Residue replacements in a nanobody directed at a DUF5622 protein

The target is a DUF5622 domain-containing protein from Sulfolobaceae, or possibly one domain of it: MLKHGKYIYVDLGNKYLKVRVLKSRDENSPDRYVLTRFVTKYRPRNVEIVKLDNLPIEVRDKITNYFL

The starting binder is a nanobody, numbered sequentially rather than by an antibody scheme: QVQLVESGGGLVQPGGSLRLSCAASGSGSFFPVMGWYRQAPGKQRELVAHIIGVGRIEYADSVKGRFTISRDNAKNTVYLQMNSLKPEDTAVYYCNERLPADFFFDSDYYEGYDSWGQGTQVTVSS

Structure prediction before any mutation:
């Protein structure tokens, strides 16, 4: 299941969080996004970067709880 | 796999202080939940303190005001400063790291798991 996802980065303001996206899940489903432990202060290149506010509220709450 | 290395335990008189350290190493650059638990003889292991994320901290009621947890994210190290120690603080203290089920774990998907140190003895005795 998980090995067919893609990675994006979420802009947290002062750092970027790598997140796995399960492409088979509905765009608005919180289950579409799975957190990783990988955080960088450097803006990644050639990869999708999304704003935290553009994610489903449950995903935003998880990210806030663990990384902010 | 996460490896936890604890230090700082020992024997101390009531009213004394100790500082425990726990260095974490393993996959990933961030450890979302780190903390300390303790187990006295004949008792269940109990939470002492943990840090969720970068600075949200919870303490057991029995240690509030006497113990301080902190972390150094650059070293992936969590500390427990124990002041005003009492005989009832005597226990084996365990460092803990938890990877919640919300996280992708490369080989076993996103099931959560706990990692534990081997423990360090703290004895508060006159």

All structures and effects described here come from computation, and none was measured by experiment.

The first variant carries Val54Gln in CDR2, which is predicted to render the binder about as sticky toward the target as before. Valine rests against the target's Leu68, and the longer glutamine also reaches Phe67, without evident benefit. The starting binder remains the template, the best design so far, on which each variant is built.

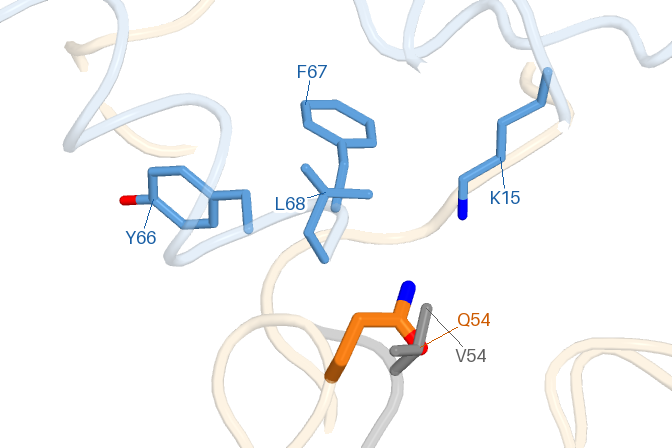
Val54Gln beside target Lys15, Tyr66, Phe67 and Leu68, with the old side chain gray, the new one orange and target residues blue. In every panel, a dashed line is a polar contact in that particular model; a bond that most other predictions lack is treated as absent in the text.

With Phe30Trp in CDR1 and Phe105Val in CDR3, the modelled complex seems more tightly bound. Tryptophan keeps the backbone hydrogen bond to target Arg37 and the contact with Phe67, while adding a contact with Val39 and a hydrogen bond to the backbone of Tyr66. Its larger ring, with an NH donor, plausibly suits this site. Neither residue at binder position 105 touches the target steadily, but the two effects cannot be separated. Both replacements enter the template.

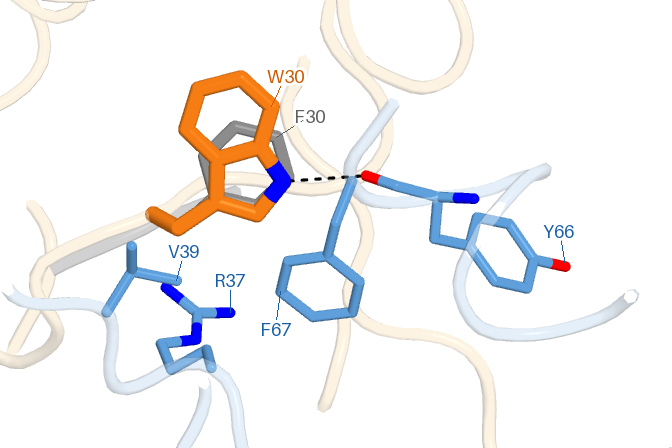
Phe30Trp among target Arg37, Val39, Tyr66 and Phe67.

For Phe31Ile in CDR1 with Pro100Gly in CDR3, the prediction is a severe impairment. In the template, Phe31 lies against target Arg37 and Pro100 against target Tyr66, whereas the variant cannot be placed reliably on the target. Losing an aromatic ring and exchanging rigid proline for flexible glycine could each contribute. Neither is kept.

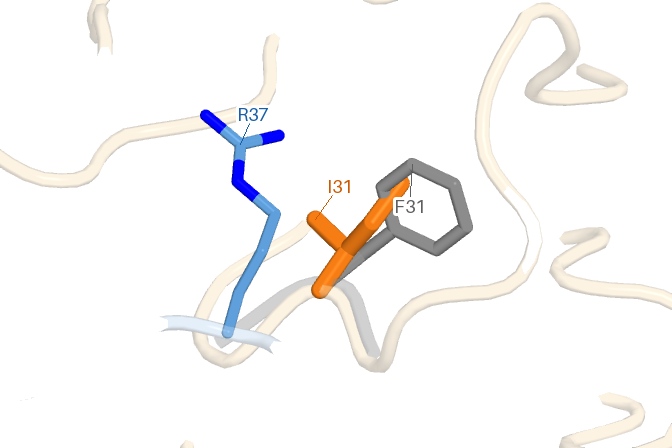
Phe31Ile beside target Arg37.

Phe103Leu and Asp108Thr, both in CDR3, leave the nanobody a weaker predicted binder. Phe103 sits among target Leu35, Thr36, Tyr66 and Phe67; leucine reaches only Tyr66, and the binder shifts, losing the salt bridge from its Asp102 to target Lys62. Binder position 108 has no stable contact in either form, so an underfilled hydrophobic site is the likelier, though unproven, cause. The template stands.

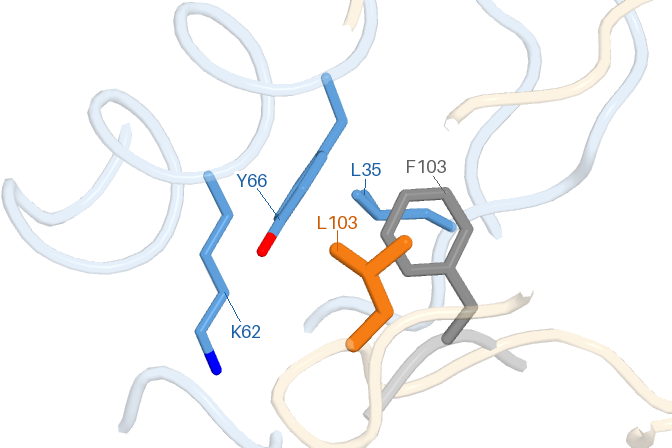
Phe103Leu near target Leu35, Lys62 and Tyr66, with the old binder superimposed on the new pose.

The binder bearing Asp108Ser outperforms the template in the calculations. Serine, like aspartate, makes no lasting contact with the target, so the effect is presumably indirect. Binder Asp102 gains hydrogen bonds with target Lys62 and Tyr66, while binder Phe103 and Phe104 lose some packing. The same hydrogen bonds appear in the preceding variant, so they do not by themselves explain the gain. Ser108 is carried forward.

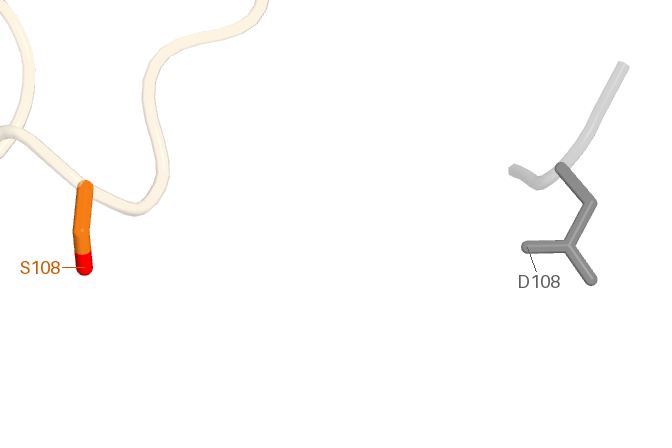
Asp108Ser, with the old binder superimposed on the new pose and no target residue near enough to draw.

Gly28Thr in CDR1 and Arg56Lys in CDR2, evaluated together, hurt predicted binding. Gly28 forms a backbone hydrogen bond with target Val39, whereas threonine only grazes Phe38 and Val39. Lysine loses the arginine's faint contact with target Asn65. The binder also moves, and its Asp102 gives up the newly gained hydrogen bonds. A branched side chain may disfavor the backbone shape that glycine allows, but the pair leaves this unresolved and is discarded.

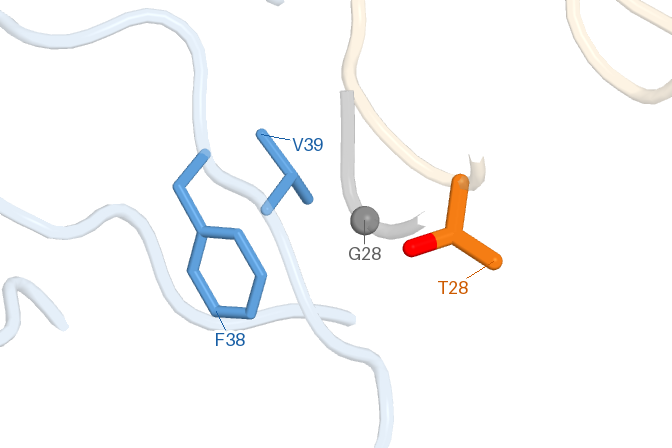
Gly28Thr beside target Phe38 and Val39.

Gly28Asn with Glu97Asn in CDR3 is predicted to render the binder far less sticky. Neither asparagine engages the target steadily, so the bond from Gly28 to target Val39 and the salt bridge from Glu97 to target Arg37 both disappear. A neutral amide cannot offset the arginine's charge as a carboxylate does, which may account for part of the loss. The template is unchanged.

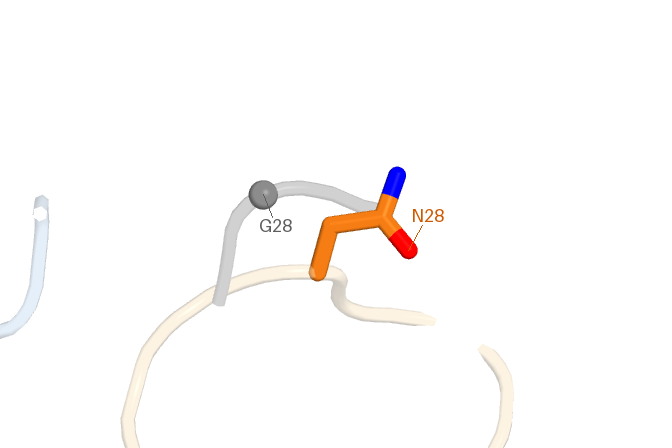
Gly28Asn, with the old binder overlaid on the new pose and no target residue within drawing range.

With Trp30Phe and Val105Phe, which restore the starting residues, the modelled complex seems about as tightly bound. Position 30 loses its hydrogen bond to the backbone of target Tyr66. Val105 by now lies against target Pro30, Asp31, Glu58 and Val59, and phenylalanine extends this patch to Lys62. A loss at one site may cancel a gain at the other. Since the opposite exchange was favorable earlier, its value appears to depend on the rest of the binder. The template keeps Trp30 and Val105.

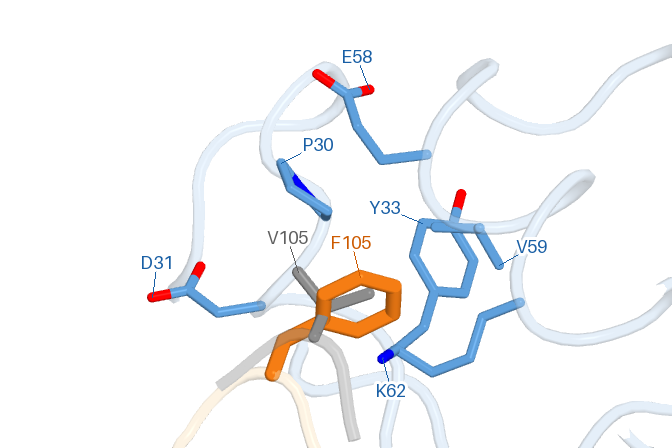
Val105Phe among target Pro30, Asp31, Tyr33, Glu58, Val59 and Lys62.

For Ile52Tyr in CDR2, the computed result is a probable impairment. Both side chains touch target Tyr66, and binder Val54 even gains contacts with target Tyr66 and Phe67. The contacts do not explain the decline, although the site may accommodate a bulky ring poorly. Ile52 stays in the template.

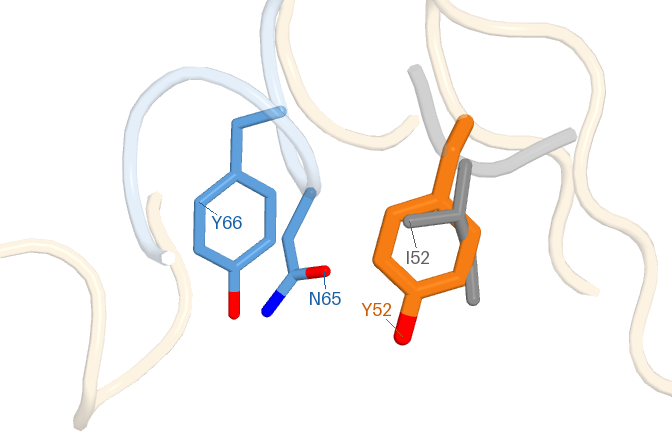
Ile52Tyr beside target Asn65 and Tyr66.

Phe31Asp in CDR1 and Tyr113Asp in CDR3 leave the nanobody a much weaker predicted binder. In the template, Phe31 brushes target Arg37, while Tyr113 lies against that arginine and hydrogen-bonds to it. The variant has no dependable bound arrangement. Although acidic residues might seem natural partners for arginine, short aspartates probably cannot replace the surface these rings supply. Both replacements are dropped.

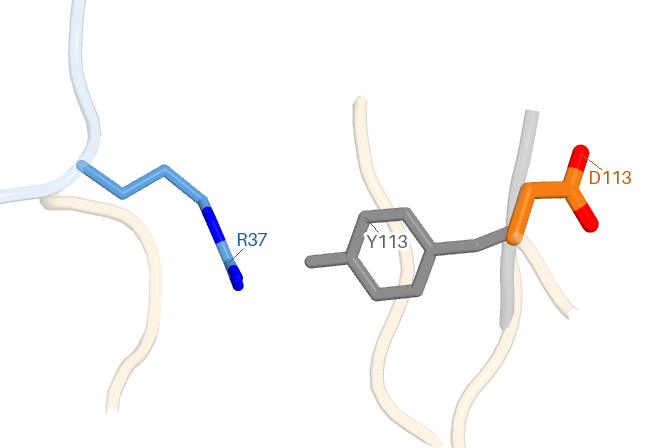
Tyr113Asp beside target Arg37, with the variant superimposed on the earlier design's pose.

The binder bearing Gly28Leu and Asp102Arg falls far below the template in the calculations. Asp102 forms a salt bridge with target Lys62 and a hydrogen bond with Tyr66, so arginine would bring a positive charge toward the lysine. Leucine may also disturb the backbone bond to target Val39. Both explanations are inferences, because the variant finds no convincing placement, and the template is retained.

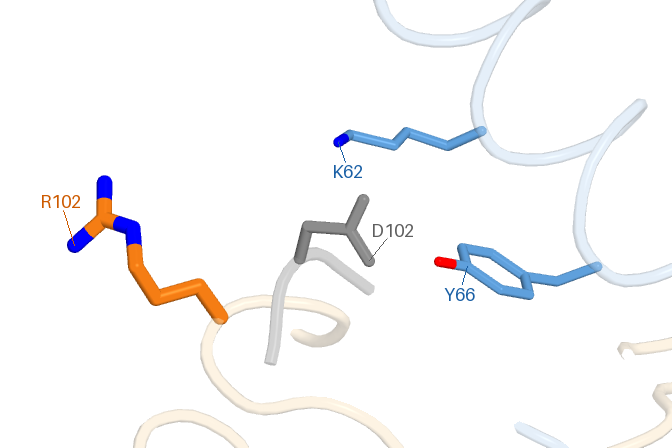
Asp102Arg near target Lys62 and Tyr66, with the variant overlaid on the earlier design's pose.

Gly53Ser in CDR2 and Asp102Thr, evaluated together, greatly hurt predicted binding. Gly53 only skims the target from Asn65 to Leu68, and serine adds a hydrogen bond to the backbone of Tyr66. Threonine, however, retains just a glancing contact with target Lys62, forfeiting the salt bridge and hydrogen bonds. This again suggests a need for aspartate at 102, though neither variant changes it alone. The pair is not adopted.

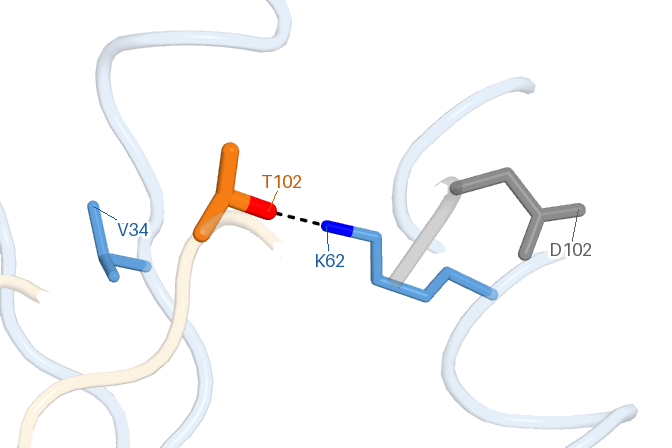
Asp102Thr near target Val34 and Lys62, with the old binder superimposed on the new pose.

Gly55Arg in CDR2 with Val105Phe is predicted to render the binder stickier. Arginine lightly touches target Leu68, where glycine had no stable contact, and neighboring binder Val54 gains a backbone hydrogen bond to that leucine. Phenylalanine again extends the patch at 105 to target Lys62, this time with the binder's Trp30 in place. Either the backbone pairing or the broader packing could be responsible, and both replacements join the template.

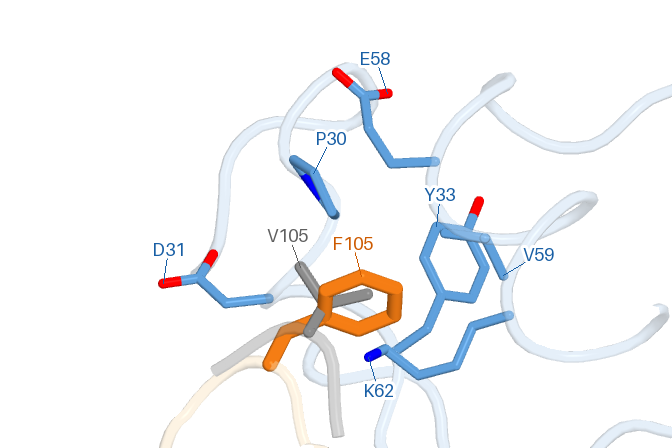
Val105Phe with target Pro30, Asp31, Tyr33, Glu58, Val59 and Lys62.

With Trp30Asp, the modelled complex seems far more loosely bound. Aspartate preserves the backbone bond to target Arg37 and still touches Val39 and Phe67, but loses the packing against Arg37 and the hydrogen bond to Tyr66. The bond between binder Val54 and target Leu68 also goes. A small charged group is probably costly to bury on this largely hydrophobic surface, which accepts both aromatic residues tried. Trp30 is retained.

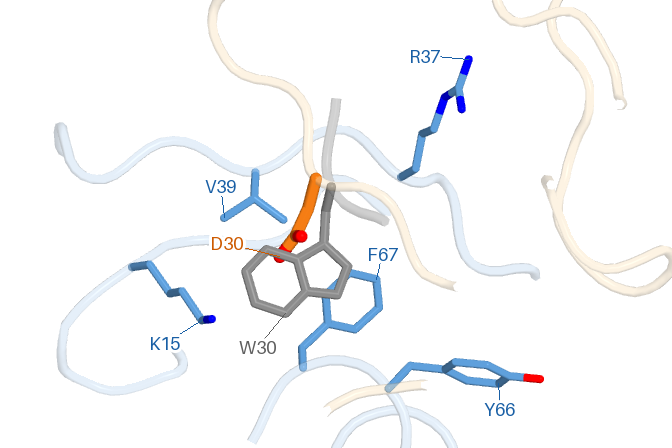
Trp30Asp among target Lys15, Arg37, Val39, Tyr66 and Phe67.

For Ile52Val in CDR2 with Phe104Leu in CDR3, the computed result is a probable improvement. Valine maintains the contact with target Tyr66. Leucine touches target Leu35 as well as Val34, which phenylalanine already reached, and binder Tyr113 settles back against target Arg37. Smaller aliphatic side chains may fit these surfaces more closely, although neither replacement is tested alone. Both are carried forward.

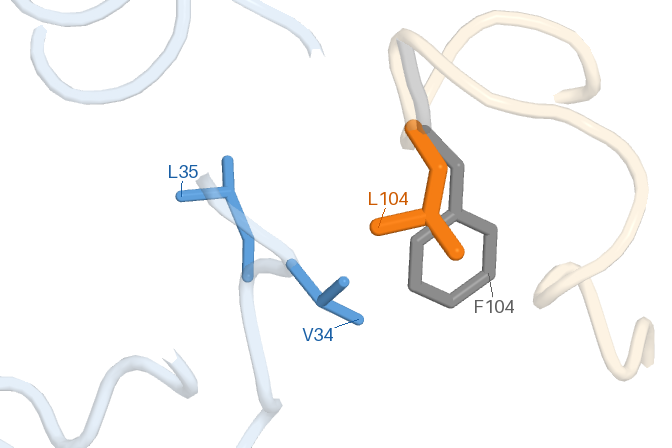
Phe104Leu beside target Val34 and Leu35.

Phe103Asp leaves the nanobody a far weaker predicted binder. The ring spans target Leu35, Thr36, Arg37, Tyr66 and Phe67, whereas aspartate holds none of them. The binder shifts, and its Leu99 parts from target Arg37. Together with the earlier leucine variant, this suggests that the site needs both bulk and hydrophobicity. Phe103 stays.

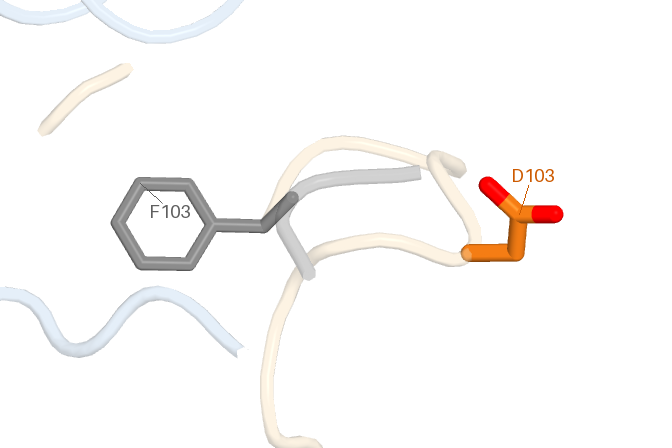
Phe103Asp, with the old binder overlaid on the new pose and no target residue close enough to show.

The binder bearing Leu99Asp and Pro100Val in CDR3 underperforms the template by a wide computed margin. Leu99 rests on target Arg37 and Pro100 on target Tyr66, but the variant yields no trustworthy complex for comparison. Lost nonpolar contact, a less constrained loop or both may be responsible. The template is unchanged.

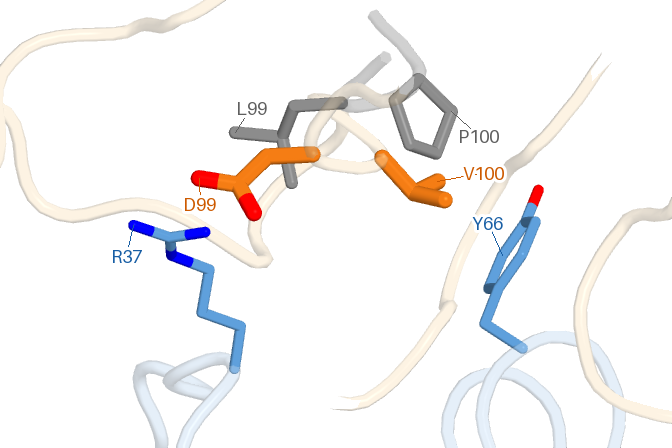
Leu99Asp and Pro100Val beside target Arg37 and Tyr66.

The best design overall carries Phe30Trp, Ile52Val, Gly55Arg, Phe104Leu and Asp108Ser, with position 105 back at phenylalanine. Its interface is modelled with confidence, and it is predicted to bind far better than the starting nanobody.

Its sequence is: QVQLVESGGGLVQPGGSLRLSCAASGSGSWFPVMGWYRQAPGKQRELVAHIVGVRRIEYADSVKGRFTISRDNAKNTVYLQMNSLKPEDTAVYYCNERLPADFLFDSSYYEGYDSWGQGTQVTVSS

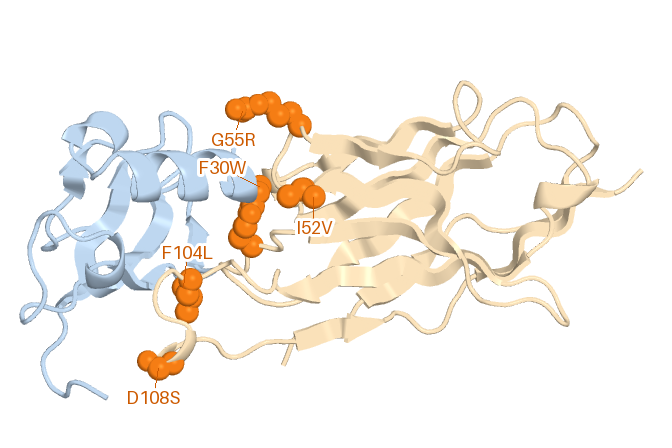
The final complex, with the target pale blue, the binder pale orange and side chains that differ from the start as orange spheres.

The predictions favor a binder that surrounds the target's Arg37, Tyr66 and Phe67 with aromatic and nonpolar side chains. The clearest evidence is for an aromatic residue at binder position 30, preferably tryptophan, and phenylalanine at 103. Paired replacements also support keeping the binder's Phe31, Leu99 and Tyr113 near target Arg37, its Pro100 against target Tyr66, and glycine at 28. Acidic residues appear useful where they form salt bridges, from binder Asp102 to target Lys62 and, in earlier templates, from binder Glu97 to target Arg37.

Around this core, the favored binder has modest aliphatic side chains at 52 and 104, arginine at 55 together with phenylalanine at 105, and serine rather than aspartate at 108. The predictions disfavor tyrosine at 52 and the variants that shrink Phe103 or remove Gly28, Pro100 or Asp102. Above all, they disfavor exchanging the binder's hydrophobic contacts for aspartate, even beside the target's positively charged Arg37.